The starting design was a 120-residue nanobody that sat across the strands and adjoining loops of a bacterial PF04002 family protein, using its three CDRs and part of its framework. All structures and binding outcomes described here were computed, and none was measured.

Target sequence: MFMVLYLDNQHRLLESETLFAGSVNHVQVHSREVVKSALRFNAAAVVLAHNHPSGDPEPSQCDRNITGRLKEALELVDVKTLDHLVVGRDGIVSFAERGWL

Starting nanobody: QVQLVESGGGLVQAGGSLRLSCAASGFTSRDSITAWFRRAPGKEREFVAHILSAIGSTEYTDSVKGRFTISRDHAKNTVSLQMNSLRPEDTAVYYCAKVMYRGDRPYRYWGQGTRVTVSA

Predicted complex (target, then binder):
Amino acid sequence: MFMVLYLDNQHRLLESETLFAGSVNHVQVHSREVVKSALRFNAAAVVLAHNHPSGDPEPSQCDRNITGRLKEALELVDVKTLDHLVVGRDGIVSFAERGWL
Amino acid sequence: QVQLVESGGGLVQAGGSLRLSCAASGFTSRDSITAWFRRAPGKEREFVAHILSAIGSTEYTDSVKGRFTISRDHAKNTVSLQMNSLRPEDTAVYYCAKVMYRGDRPYRYWGQGTRVTVSA
């Protein structure tokens, strides 16, 4: 499962959207649609979240690529990507803690 | 400072139930995810379940699906793990973890763990 949490300026949840329920590496992410949703919900920020329940929480190259594409598109409309959280077999990884955002 | 405190562990016979709780004490902060992990004797820590704070979305490892339920009480800022139909293989120390934000910075917190022992 991979989802976007749309937040206001006080980081309260406005809405959420599931981008895919299956494998990230077989699904095209349409950043245009995420941008449209962010504007429709009047979001100031987003958090990305997905899980690797049977695997290493280390983000994949696909995870990093999707995150970067979404971040760039959202920045054009003044929406901040606060974090991407990956929950894996033995821990949680935060892109923000890694300095990738 | 934030501390996570797990409670509800103990000894139970196979087929029984336990309810674990995870409470955050100290400074109130916004969280985004709470997860339960467990470590069985001689094994590495493994994921059990998580809940996303804002929308209540949940995920479980396959071996506990249908038996364990994770839930959140916003009013008490606690997350619970209801464990039913327990098996000896569920014996482990259970840890709660949270990612919480102060402003834009995330911080990850771990509890000290609560022991669950399931006798045959």

Residues are numbered sequentially along each chain, not by an antibody scheme. Binder Ile33 and Val99 lay on a hydrophobic patch formed by target Leu85, Val87 and Ile92, while binder Phe37, Arg45, Phe47 and Trp110 held the target's Arg89–Gly91 loop. Each candidate carried one substitution and was compared with the template, the best design up to that point.

Arg30Gly removed a CDR1 side chain that lay against target His11 and hydrogen-bonded to its backbone. The substitution was predicted to hinder binding. No reliable pose emerged, perhaps because the loop lost an anchor and became more flexible.

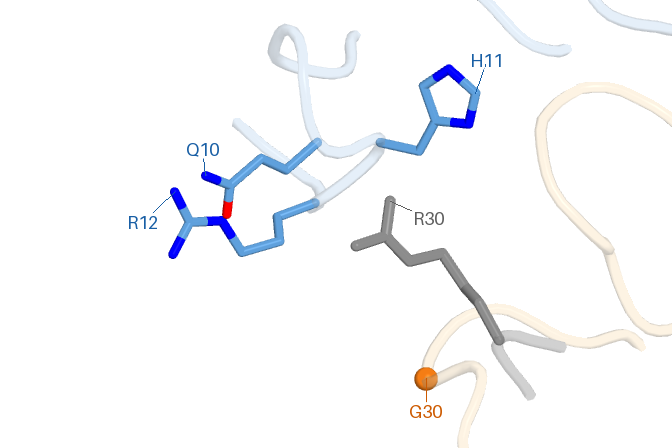
Arg30Gly overlaid on the template's pose near target Gln10, His11 and Arg12, with the old side chain gray, the new residue orange and the target blue. Each close-up shows one of several predicted models, with close polar atoms joined by dashes; some don't hold up in repeat predictions, and the text doesn't count them.

Arg108Gln altered a CDR3 residue that packed against target Ile92, hydrogen-bonded to its backbone and formed a salt bridge with target Glu97. Predicted binding was better than that of the starting design, and this candidate became the template. Glutamine kept only the backbone bond, while binder Ile33 gained target Leu85 and binder Ser57 replaced Ile55 against target Met3. The salt bridge thus appeared dispensable.

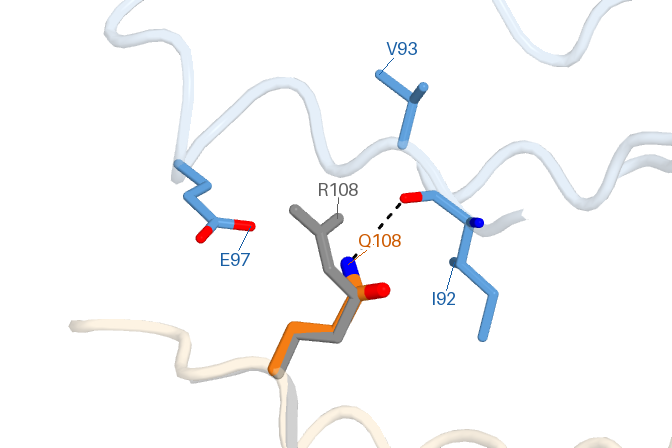
Arg108Gln with target Ile92, Val93 and Glu97.

Pro106Arg replaced a CDR3 proline resting on the target's helical Ala96 and Glu97. In modelled binding, the variant was severely impaired. It could not be placed with confidence, possibly because a long, charged side chain did not fit where the compact ring had been.

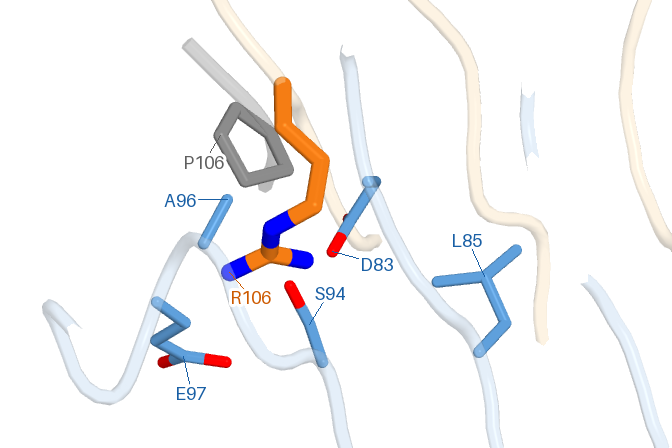
Pro106Arg with target Asp83, Ala96 and Glu97.

Glu59Ile changed a CDR2 residue that only grazed target Met1 and Asn51. The candidate was expected to bind about as strongly as before and was not retained. Isoleucine packed against both residues, so closer contact there seemed to add little.

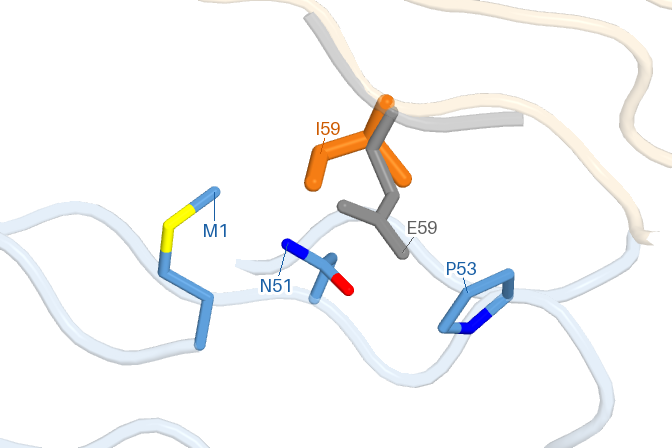
Glu59Ile with target Met1, Asn51 and Pro53.

Pro106Met put a flexible, nonpolar side chain in place of the proline on target Ala96 and Glu97. In silico, it looked like a major downgrade. Again no dependable pose was found, suggesting that charge alone did not explain the arginine result.

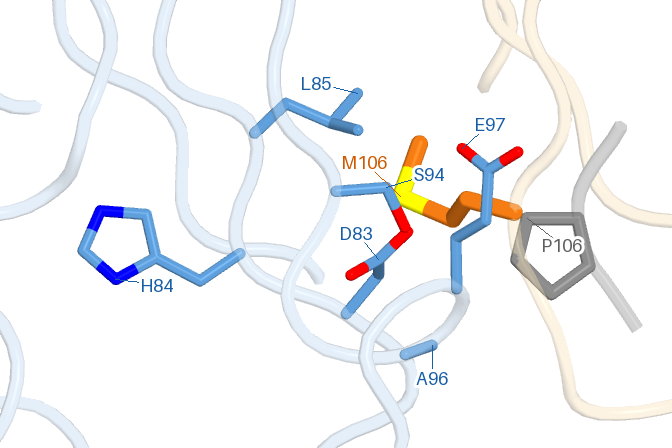
Pro106Met overlaid on the template's pose near target Leu85, Ala96 and Glu97.

Asp31Ile replaced a CDR1 aspartate that had no consistent contact with the target. It was predicted to help binding greatly and joined Gln108 in the template. Isoleucine packed against target Leu7, and probably suited this nonpolar strand surface better than a carboxylate, which is costly to remove from water. Binder Arg30 moved against target Arg12 despite their like charges, and binder Ile55 regained target Met3. Binder His50 lost a hydrogen bond to target Asn51, and binder Leu52 left target Met3 and Ala49.

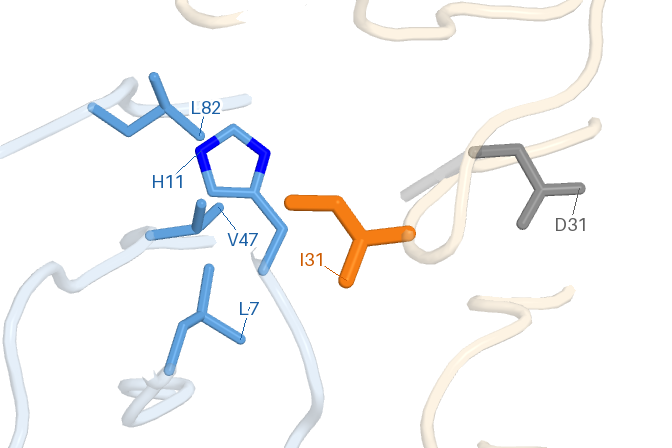
Asp31Ile with target Leu7, His11, Val47 and Leu82.

His50Asn shortened a CDR2 residue lying against target Asn51. Computed binding was on par with that of the template, which stayed in place. Asparagine hydrogen-bonded to target Asn51, and binder Glu59 packed there too, in what appeared to be an even trade.

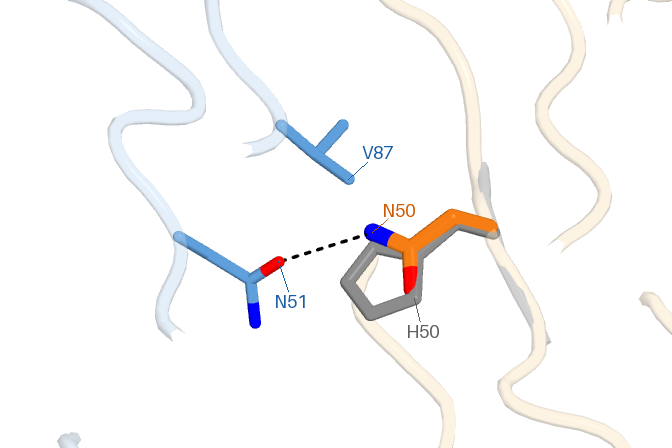
His50Asn with target Asn51 and Val87.

Tyr101Arg replaced a CDR3 tyrosine that lay on target Leu82 and Asp83 and hydrogen-bonded to the latter. Predicted binding was greatly impaired. Arginine bonded to the backbone of target Leu82 instead of pairing with Asp83. Binder Asp104 lost its bond to target His11 and its packing with Lys80, and binder Arg30 lost a bond to the target Gln10 backbone, suggesting that the aromatic ring had supported neighboring contacts.

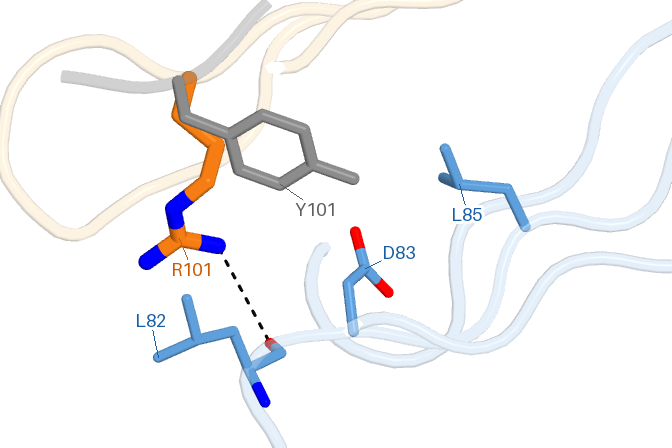
Tyr101Arg with target Leu82, Asp83 and Leu85.

Pro106Trp exchanged the proline against target Ala96 and Glu97 for an indole. Following this substitution, the nanobody was expected to bind far more weakly. Its pose was uncertain, consistent with limited room beside the helix or a changed CDR3 shape.

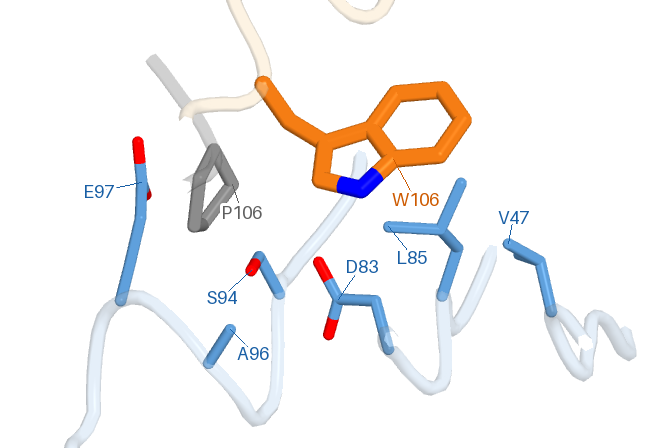
Pro106Trp with target Leu85, Ser94, Ala96 and Glu97.

Ile55Ser trimmed a CDR2 side chain that packed against target Met3, Leu5 and Leu13. Computationally it looked like an upgrade, and it was carried forward with Ile31 and Gln108. Serine only brushed those residues and target Ser16, but binder Leu52 and Ser57 now reached target Ala49 and Met3, respectively, while binder Tyr101 lost target Leu82. The smaller residue may have let CDR2 settle onto the strands.

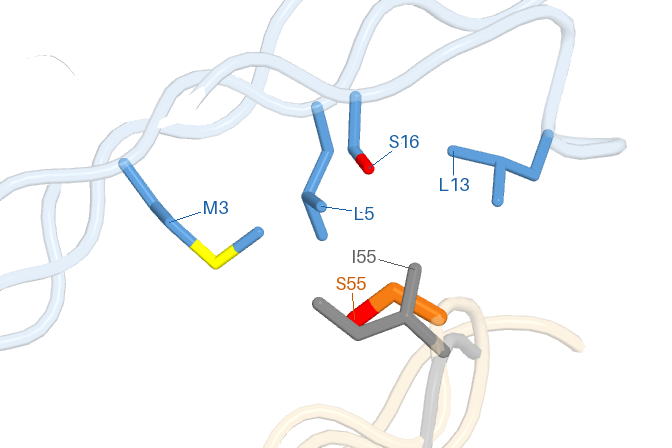
Ile55Ser with target Met3, Leu5, Leu13 and Ser16.

Ala35Asp changed a CDR1 alanine in light contact with target Ile92. It was predicted to hinder binding severely. No trustworthy pose resulted, plausibly because a carboxylate would be buried beside the hydrophobic patch without a partner.

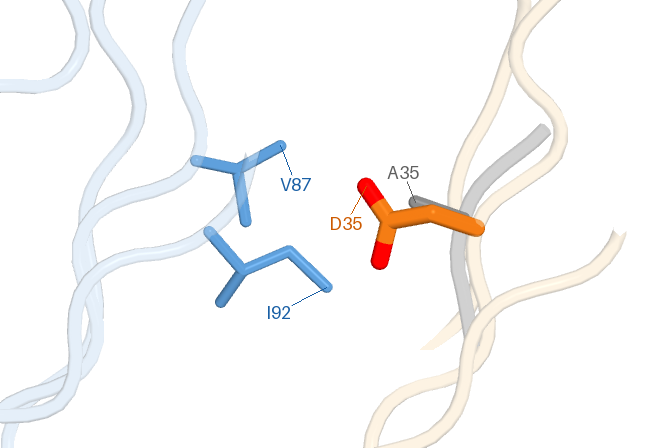
Ala35Asp with target Val87 and Ile92.

Ser55Tyr enlarged the serine that skimmed target Met3, Leu5, Leu13 and Ser16. Modelled binding was worse than that of the template. Tyrosine packed against target Leu13 and binder Tyr101 regained target Leu82, but binder Asp104 lost its hydrogen bond to target His11. The added bulk may have shifted how the nanobody sat.

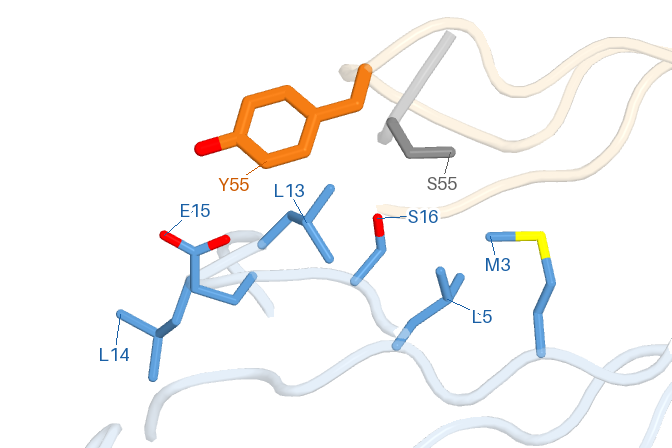
Ser55Tyr with target Met3, Leu5, Leu13 and Ser16.

Glu59Arg reversed the charge of a residue that now rested on target Met1. Predicted binding was essentially unchanged, and the template was kept. Arginine made only glancing contact with target Met1 and Asn51, and binder Glu44 lost a salt bridge to target Arg89. Neither that bridge nor the charge at position 59 seemed to matter much.

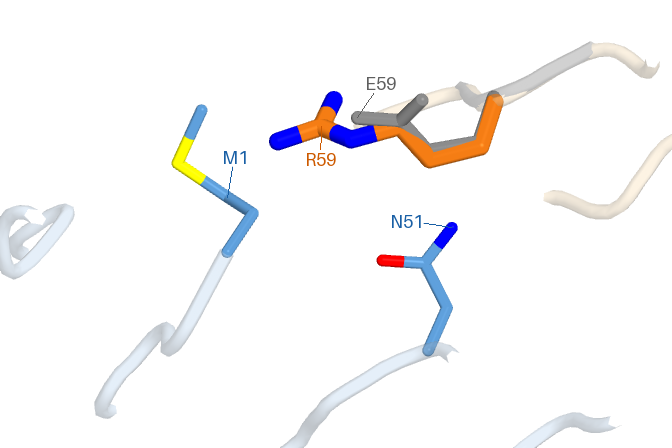
Glu59Arg with target Met1 and Asn51.

Ser57Phe replaced a CDR2 serine in contact with target Met3. The candidate was expected to bind about as strongly as the template and was not adopted. The ring covered target Met1 as well as Met3, but binder Glu59 lost its own contact with that Met1, so the changes may have cancelled.

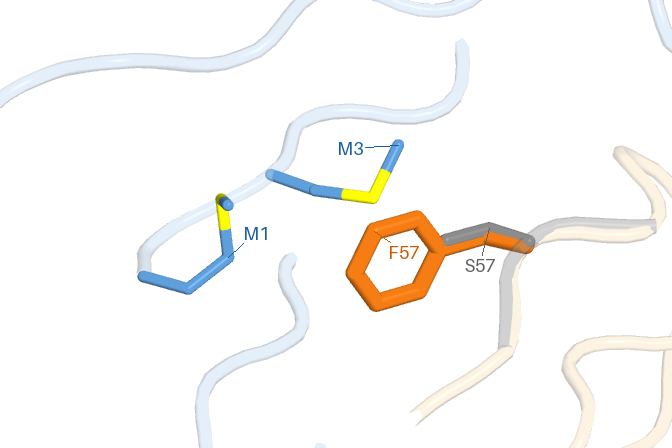
Ser57Phe with target Met1 and Met3.

Pro106His introduced a polar ring where proline met target Ala96 and Glu97. In the calculation it appeared to be a large downgrade. No pose was well defined, so hydrogen-bonding capacity apparently could not make up for the proline.

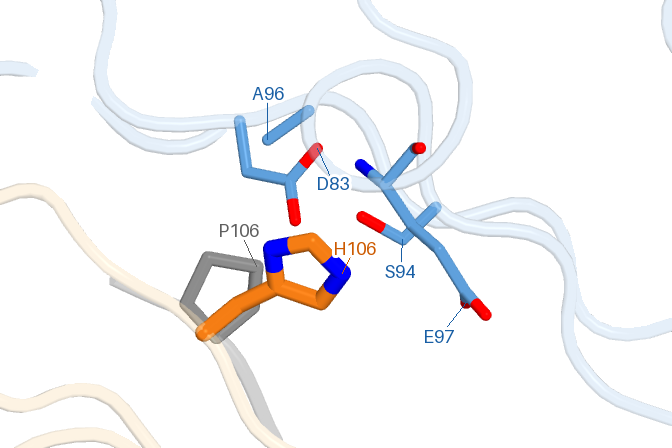
Pro106His with target Asp83, Ser94, Ala96 and Glu97.

Pro106Tyr placed a phenol at the same contact with target Ala96 and Glu97. It was predicted to hinder binding greatly. The complex again lacked a reliable arrangement, in keeping with a need for proline's small size, its backbone restraint or both.

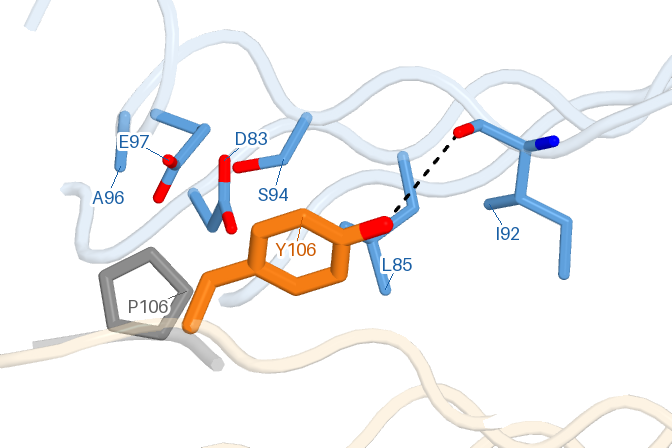
Pro106Tyr with target Ile92, Ser94, Ala96 and Glu97.

Ser55Trp replaced the serine lightly touching target Met3, Leu5, Leu13 and Ser16. Computed binding fell below that of the template. Tryptophan lay on target Leu13, binder Leu52 moved from target Ala49 to Leu5, and binder Gln108 lost a hydrogen bond that it made to target Glu97 in the template. As with tyrosine, a large ring seemed to gain local packing at the expense of distant contacts.

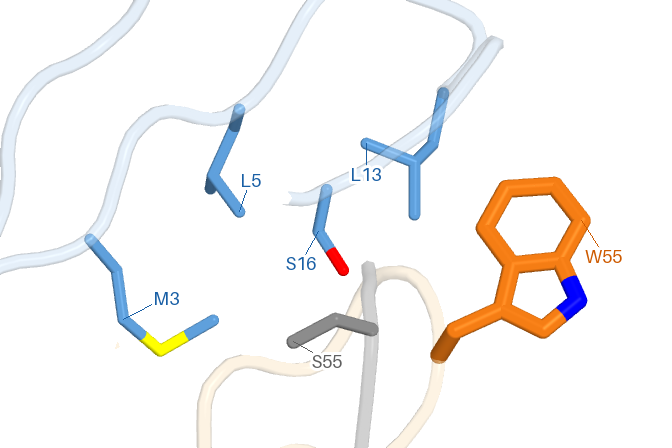
Ser55Trp with target Met3, Leu5, Leu13 and Ser16.

His50Tyr exchanged a ring that now packed against target Asn51 and Val87. Modelled binding was about the same, and histidine was retained. Tyrosine kept both contacts, suggesting that either ring could serve, although binder Gln108 lost its bond to target Glu97.

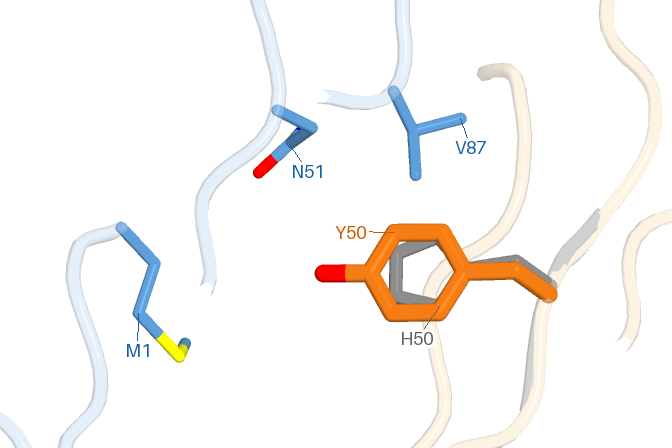
His50Tyr with target Met1, Asn51 and Val87.

Ile31Arg replaced the isoleucine lying on target Leu7. Afterward, the nanobody was predicted to bind far more weakly. It had no convincing pose, and together with the earlier aspartate, this suggested that the site disfavored charge of either sign.

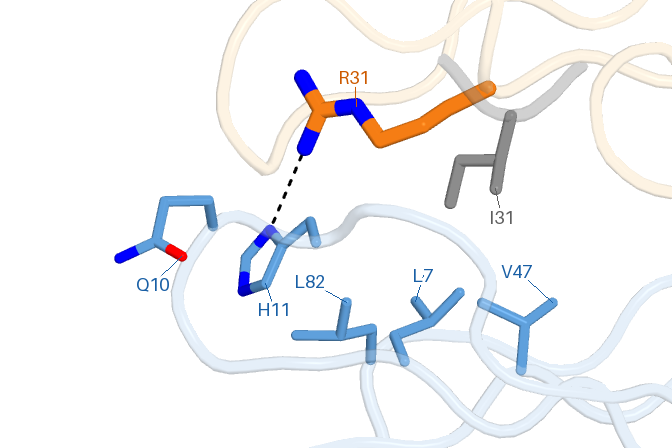
Ile31Arg with target Leu7, His11, Val47 and Leu82.

The best design overall combined Asp31Ile, Ile55Ser and Arg108Gln. Its interface was modelled with confidence, and its predicted binding was far better than that of the starting design.

Final nanobody: QVQLVESGGGLVQAGGSLRLSCAASGFTSRISITAWFRRAPGKEREFVAHILSASGSTEYTDSVKGRFTISRDHAKNTVSLQMNSLRPEDTAVYYCAKVMYRGDRPYQYWGQGTRVTVSA

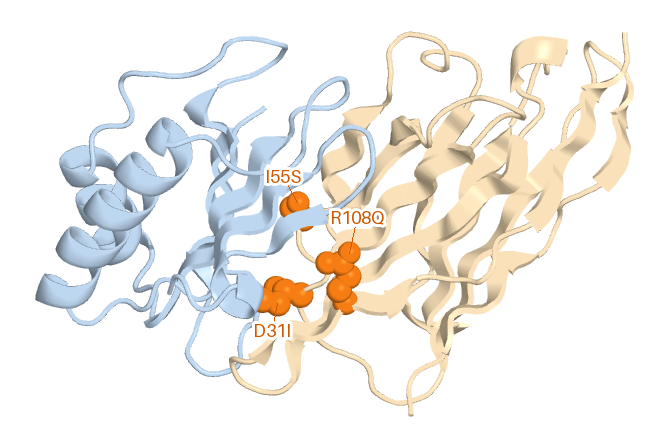
The final complex, with the target pale blue, the binder pale orange and the binder's Ile31, Ser55 and Gln108 side chains as orange spheres.

Overall, the predictions favored a binder that covered the target's hydrophobic strands with nonpolar side chains: Ile31 on target Leu7, which gave the largest gain, and Ile33 and Val99 around target Leu85 and Ile92. Framework Phe37, Arg45, Phe47 and Trp110 continued to hold the target's Arg89–Gly91 loop, although they were never varied. Around this core, the predictions favored binder Arg30 beside target His11, Tyr101 on target Asp83, Pro106 against the helix, Gln108 bonded to the target Ile92 backbone, and a small residue at position 55. Binder positions 50, 57 and 59 tolerated the substitutions tried but gained nothing from them. The changes they disfavored in the binder were charge at 31, aspartate at 35, glycine at 30, arginine at 101, bulky side chains at 55 and larger residues in place of Pro106.